# Reshaping a minibinder against a bacterial transmembrane anchor protein

The target was a transmembrane anchor protein from Pseudomonadota, or possibly one domain of it.

Target sequence: MSITLSPNQGAEVKLEMKQGAKVNYRWTANGGVVNYDTHGDPYNAPRDFYHGYGKGRSTPEDSGVLEAAFDGKHGWFWRNRTSEPVTVTLRTQGDYISIKRVI

Starting binder: DIFDQARYFEFLVDELKEDIKEGKEFEELKKDFEITEKWYKKIPSDKEFEYFRRKFEKLKKLIKEQEKEAQ

In silico complex, binder last:
Amino acid sequence: MSITLSPNQGAEVKLEMKQGAKVNYRWTANGGVVNYDTHGDPYNAPRDFYHGYGKGRSTPEDSGVLEAAFDGKHGWFWRNRTSEPVTVTLRTQGDYISIKRVI
Amino acid sequence: DIFDQARYFEFLVDELKEDIKEGKEFEELKKDFEITEKWYKKIPSDKEFEYFRRKFEKLKKLIKEQEKEAQ
Repeated sequence: MSITLSPNQGAEVKLEMKQGAKVNYRWTANGGVVNYDTHGDPYNAPRDFYHGYGKGRSTPEDSGVLEAAFDGKHGWFWRNRTSEPVTVTLRTQGDYISIKRVI
Repeated sequence: DIFDQARYFEFLVDELKEDIKEGKEFEELKKDFEITEKWYKKIPSDKEFEYFRRKFEKLKKLIKEQEKEAQ
């Protein structure tokens, strides 16, 4: 899955996962950098709930294993804070029910 | 859905807070605040979304403080 971000534009992709499910992931900004936030939302989450798996600024890539802390949606924000277009490519393999771009 | 938009608004708020800590110029902060405000305006004003309203009010206060420091 690839998403091209204009300057200051952001996106979000979420995986639907059951608690304890594991997904190997890798994303790259394809030579650029993005700010990112890897997070999860349980189904019917309280509005002040936040669960973070990791975040960073001006980062060219990240990879690892996403283990769902609860039943819900788990995924990534990316935002291009540079003056050039940036393409983010996400690859996922593992125990997810669905994948959807939500922003 | 609207909650995905509200979470993205929170992400924008957090980024702007980090920009302030990094000492970005007020004119850059102002531009990003306008973007953040556009996303905030997509969020309903119902009691259910009061948490996001409070976050926006706190951000406005921080931005006003930065404006005074730039004068």

Every structure and every change in binding described here was computed, and none was measured.

## The first helix and its aromatic neighbors

Let's begin with F3N and F11Y, which together left computed binding about the same. Binder Phe3 had rested against target Arg47, and the asparagine hydrogen-bonded to it instead. Tyr11 stayed on target Asp37 and Phe77 but lost the phenylalanine's contact with Arg79. The starting design remained the parent, the best design so far and the basis for the next variant.

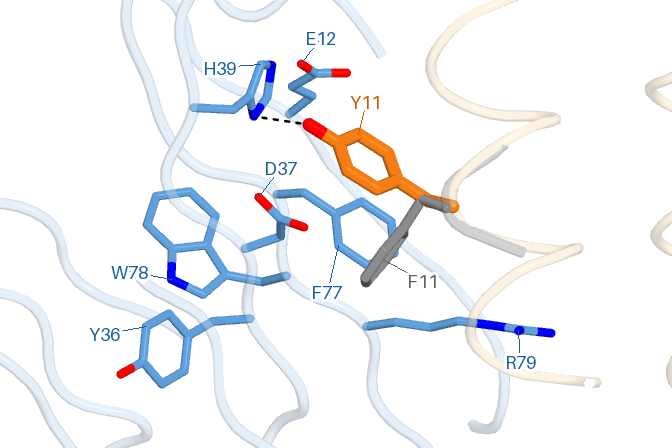
F11Y near target Asp37, Phe77 and Arg79, with the old side chain in gray, the new one in orange and target residues in blue. Only one of the repeated predictions is pictured each time, with dashes for its possible hydrogen bonds; the text counts only contacts that most of the models share.

The replacement Y8L ranked worse. Binder Tyr8, in the first helix, had lain against target Gly10, Phe77 and Ile103 and hydrogen-bonded to the Gly10 backbone. Leucine kept the hydrophobic partners but lost Gly10 altogether, and binder Arg7 gave up its hydrogen bonds to the backbone of target Pro46 and Arg47. The site probably rewarded tyrosine's reach and hydroxyl, so tyrosine stayed.

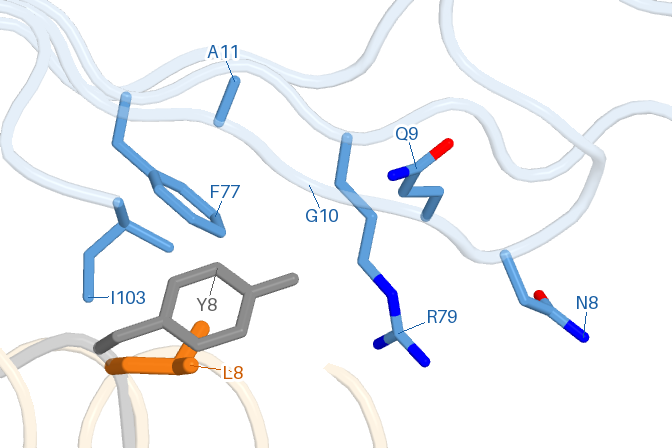
Y8L beside target Gly10, Phe77 and Ile103.

Next came F11I with Y51F, and this variant ranked better. Ile11 touched target Asp37 and Phe77 but not Arg79, while Phe51, in the third helix, kept target Asp48 and let go of Arg47. Nearby, binder Arg7 traded its hydrogen bonds to target Pro46 and Arg47 for contact with His39 and Tyr50, and binder Tyr8 reached target Glu12. Perhaps the smaller residue at 11 let the helix settle differently, though this variant could not separate the replacements. Both were carried into the new parent.

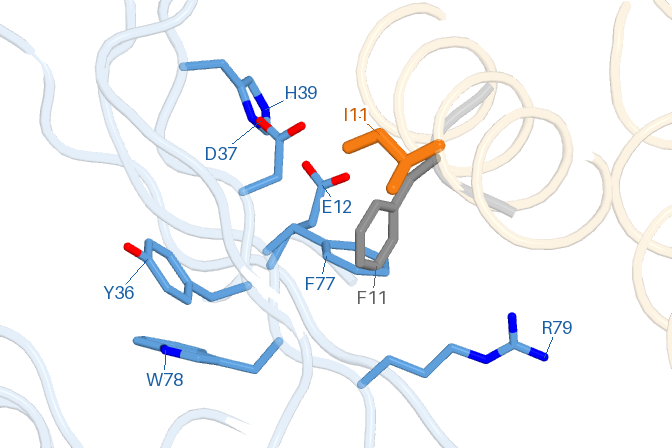
F11I among target Asp37, His39, Phe77 and Arg79.

## The start of the first helix and the binder's loop

Computed binding went down with D4I. In this parent, binder Asp4 formed a salt bridge with target Lys73 and touched Val102, while sitting near the like-charged Asp41. Isoleucine touched target Val102 and Ile103, but the added hydrophobic contact apparently did not make up for the lost charge. Aspartate was kept.

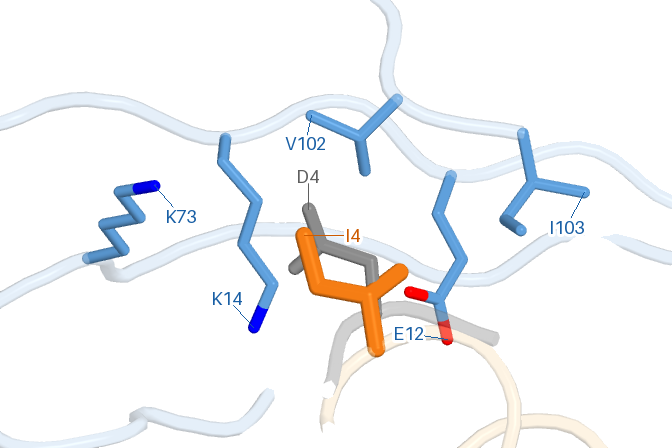
D4I near target Lys73, Val102 and Ile103.

F49Q, in the loop before the binder's third helix, was predicted to be harmful. Binder Phe49 had leaned against target Arg47, whereas glutamine found no lasting partner. Binder Phe51 picked up Arg47, and Ile11 lost target Asp37. An aromatic ring offers arginine a broad, flat face, which may explain why glutamine was a poor substitute. The parent stood.

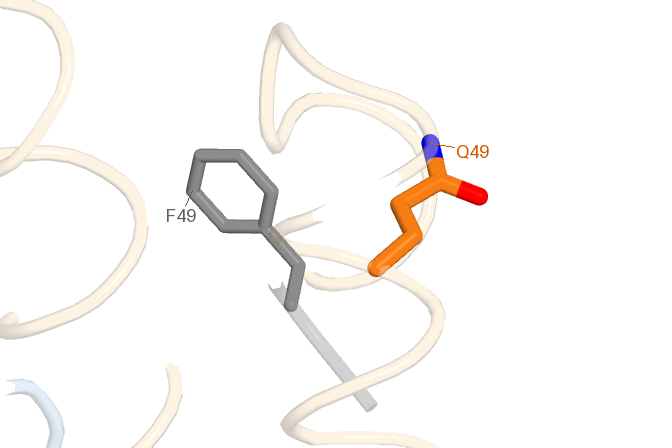
F49Q, with the old binder overlaid on the new pose and no target residue near enough to draw.

## The face of the first helix

The pair R7I and Y8R ranked far lower and was dropped. Binder Arg7 had formed a salt bridge with target Asp41 and a hydrogen bond to the backbone of target Phe49. Isoleucine remained against target His39, Asp41 and Tyr50 but could make neither bond. Arg8 gained a salt bridge with target Glu12 while losing Gly10 and Ile103, and binder Trp39 lost Ile103 too. Either replacement, or both, could have been responsible.

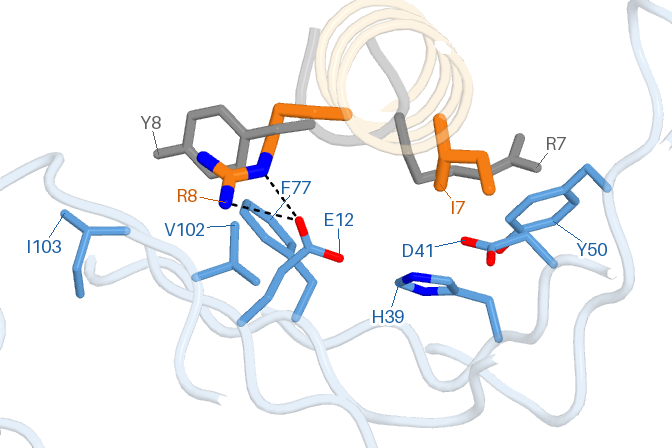
R7I and Y8R with target Glu12, His39, Asp41, Tyr50 and Phe77.

Back at binder position 4, D4E ranked worse. Glutamate preserved the salt bridge with target Lys73 and the contact with Val102, and it even escaped the like charge of Asp41. The contacts do not explain the decline, but negative charge alone was evidently not enough. Aspartate stayed.

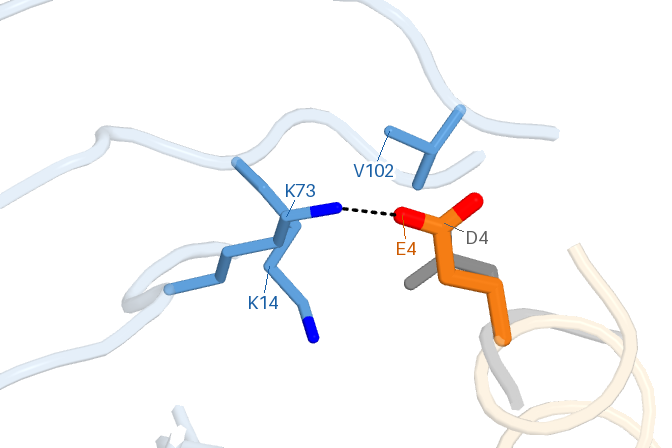
D4E near target Lys14, Lys73 and Val102.

On its own, Y8R was predicted to be damaging. The arginine touched target Phe77, paired with Glu12 and hydrogen-bonded to the Val102 backbone, yet it gave up tyrosine's hold on Gly10 and Ile103. As with leucine, leaving Gly10 went with a poorer result, and tyrosine was retained. The decline was smaller than with R7I included, suggesting that removing binder Arg7 had carried a cost of its own.

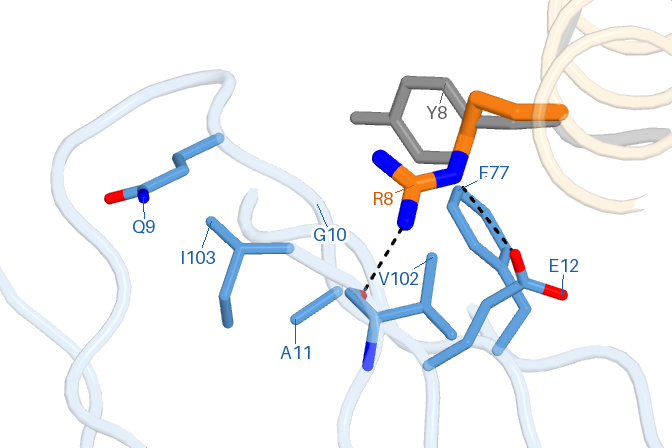
Y8R among target Gly10, Glu12, Phe77, Val102 and Ile103.

## Around target Arg47 and Asp48

F51H was predicted to be harmless, leaving the ranking about where it was. Histidine lay against target Asp48 just as binder Phe51 had, so this spot seemed to accept a smaller, more polar ring. With nothing gained, the parent kept phenylalanine.

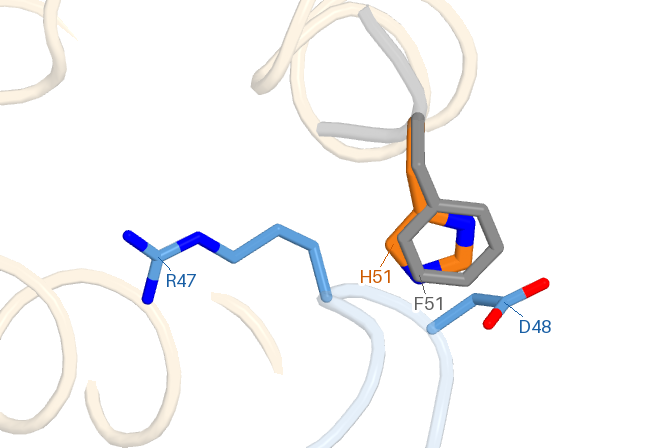
F51H next to target Arg47 and Asp48.

With E48L, computed binding fell. Glu48, in the binder's loop, had rested against target Arg47 and formed a salt bridge with it. Leucine made no persistent contact with the target, and the hydrogen bond between binder Asp32 and target Asn8 also disappeared. The arginine probably favored an acidic partner here, and glutamate was kept.

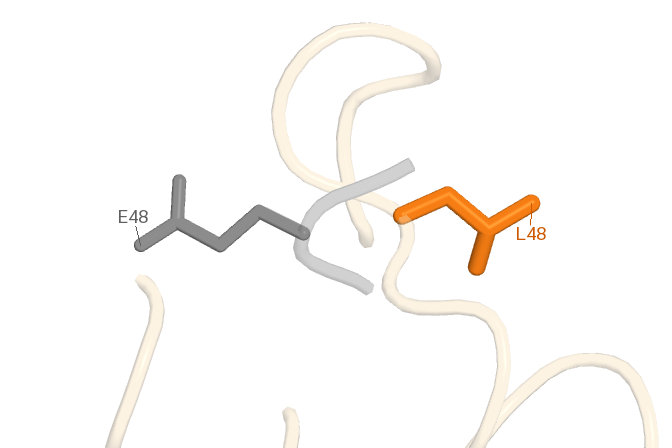
E48L, shown with the old binder superimposed on the new pose and no target residue within drawing range.

## Beside target Lys73 and Val102

The variant D4L ranked lower than the parent. Leucine touched target Val102 but could not pair with Lys73, and binder Glu48 lost some of its contact with target Arg47. As with isoleucine, a hydrophobic side chain did not stand in for aspartate, and it was set aside.

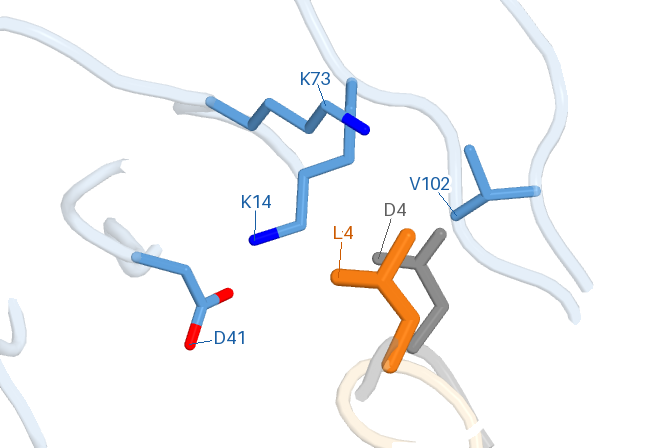
D4L with target Lys14, Asp41, Lys73 and Val102.

D4Q sent computed binding far down. Glutamine also kept target Val102 without the Lys73 salt bridge, and binder Tyr8 slipped away from target Glu12. Why it fared worse than the hydrophobic residues is unclear. Taken together, the replacements suggest that this position needed both the short length and the charge of aspartate, which remained in place.

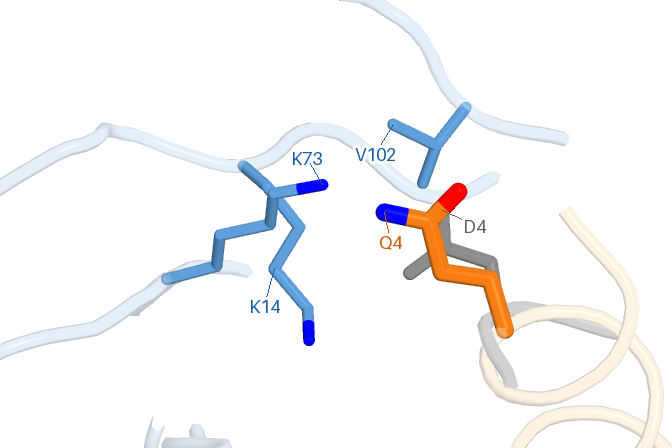
D4Q beside target Lys14, Lys73 and Val102.

## The loop before the third helix

F49K ranked far worse and was not kept. Like glutamine, lysine lost the ring's contact with target Arg47 and settled on nothing else, while binder Phe51 again picked up that arginine. Both results point to a preference for the ring. A positive charge in a loop facing an arginine may have added to the penalty.

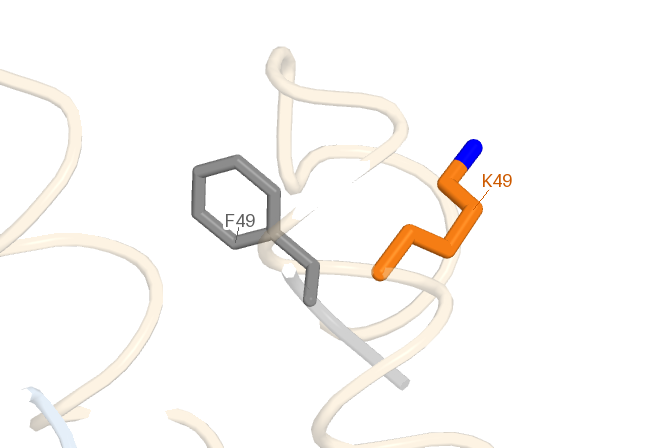
F49K, with the old binder laid over the new pose and no target residue close enough to appear.

## Along the target's strands

Farther down the first helix, E15F was predicted to be advantageous. Binder Glu15 had formed salt bridges with target Arg79 and Arg81, hydrogen-bonded to Asn35 and touched Phe77. Phenylalanine gave up those bonds but lay against target Asn35, Lys55, Arg57 and Phe77, and its backbone hydrogen-bonded to Arg57. Binder Ile11 also reached target His39, and binder Glu18 paired with target Lys55.

Lysine and arginine have long hydrocarbon stems, and covering them with a ring may have been worth more than salt bridges that compete with water. This variant became the parent.

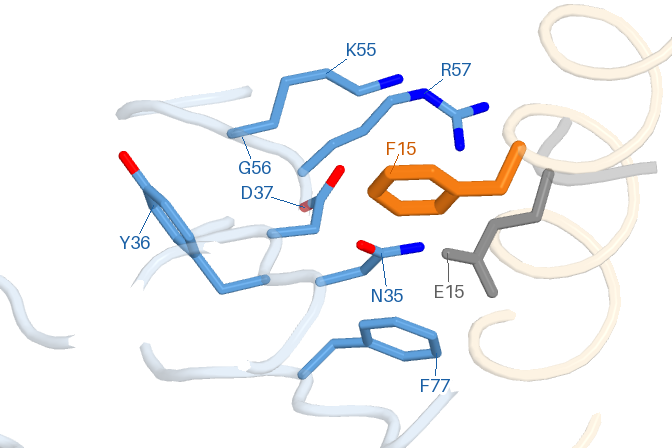
E15F among target Asn35, Lys55, Arg57 and Phe77.

## The third helix and the patch by target Arg79

Restoring the original residue with F51Y made no real difference to computed binding. Tyrosine touched target Asp48 as phenylalanine had, and the parent was unchanged. This suggests that F11I had supplied most of the earlier gain from F11I and Y51F, although the comparison was made with Phe15 now present.

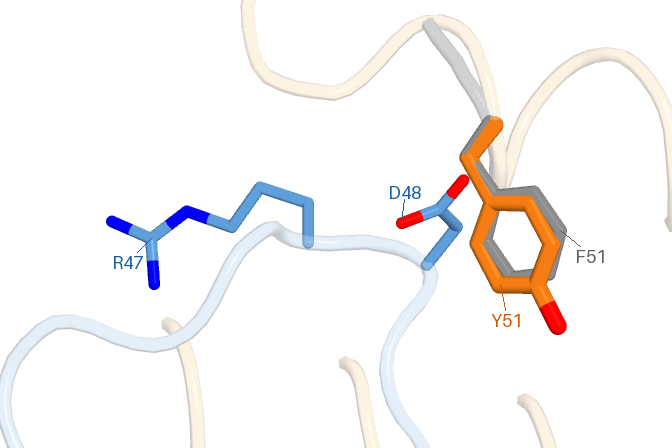
F51Y alongside target Arg47 and Asp48.

Combining L12F with F51L ranked far lower. In the parent, binder Leu12 sat against target Phe77 and Arg79, and Phe51 against target Asp48. The variant could not be placed reliably on the target, so its contacts could not be read. A larger residue at 12 might have crowded the interface, but position 51 also lost its ring, and neither replacement was tried alone. Both were discarded.

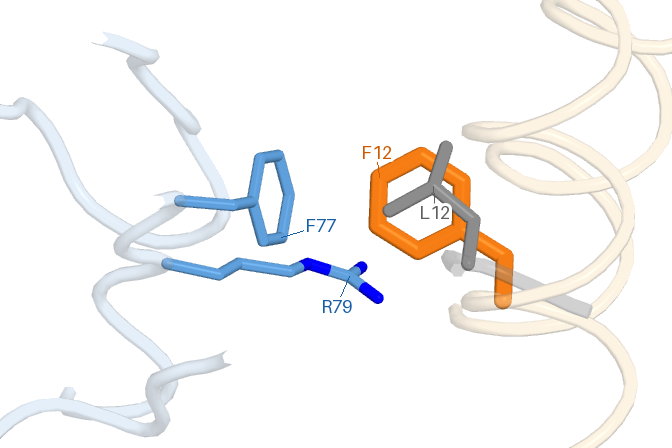
L12F near target Phe77 and Arg79.

## The binder's amino terminus

Computed binding went up with D1G. Binder Asp1, just ahead of the first helix, had formed a salt bridge with target Lys73, and glycine made no lasting contact at all. The contacts do not account for the gain, though a salt bridge on a flexible chain end may have been worth little. The replacement was kept.

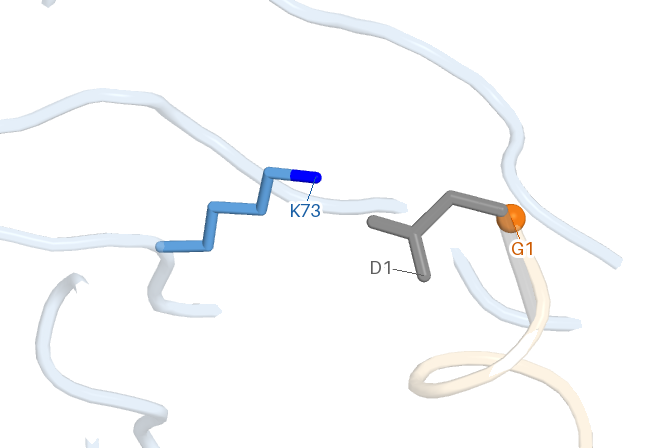
D1G near target Lys73.

## What this target wants from a binder

That last variant was the best overall. It carried D1G, F11I, E15F and Y51F, ranked far better than the starting design and had a confidently predicted interface.

Final binder: GIFDQARYFEILVDFLKEDIKEGKEFEELKKDFEITEKWYKKIPSDKEFEFFRRKFEKLKKLIKEQEKEAQ

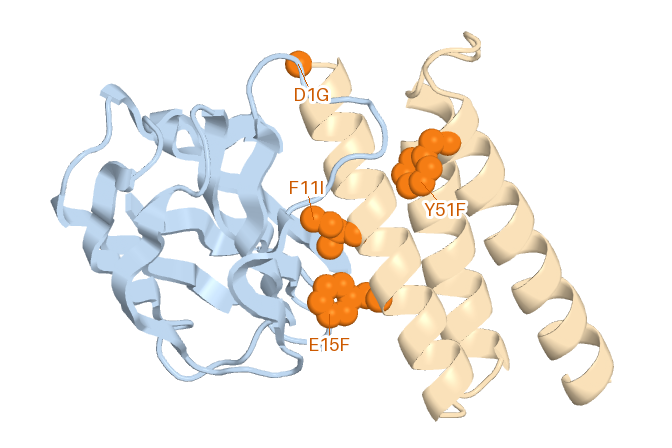
The whole final complex, with the target in pale blue, the binder in pale orange and the side chains that differ from the start as orange spheres.

The predictions favored a first helix presenting hydrophobic side chains around target Phe77. That meant tyrosine at binder position 8, with its hydrogen bond to target Gly10, probably a compact residue such as isoleucine at 11, and a phenylalanine ring at 15 against target Lys55 and Arg57. Leucine is the cautious choice at 12.

They also favored particular charges on the binder: arginine at 7 for target Asp41, glutamate at 48 for target Arg47, and aspartate at 4, although its salt bridge to target Lys73 was absent from the final model. Binder Asp19 and Asp32 paired with the target's cluster of Arg57, Arg79 and Arg81 but were never varied.

Phenylalanine was preferred at binder position 49, even though its contact with target Arg47 did not persist in the final model. Position 51 tolerated phenylalanine, tyrosine or histidine, and position 1 did better with glycine than aspartate.

The predictions argued against lengthening or neutralizing binder Asp4, trading Tyr8 for leucine or arginine, making Glu48 hydrophobic, and putting a flexible polar residue at 49. They also cautioned against judging a design by its salt bridges, since computed binding fell when position 8 gained one and rose when positions 15 and 1 gave theirs up.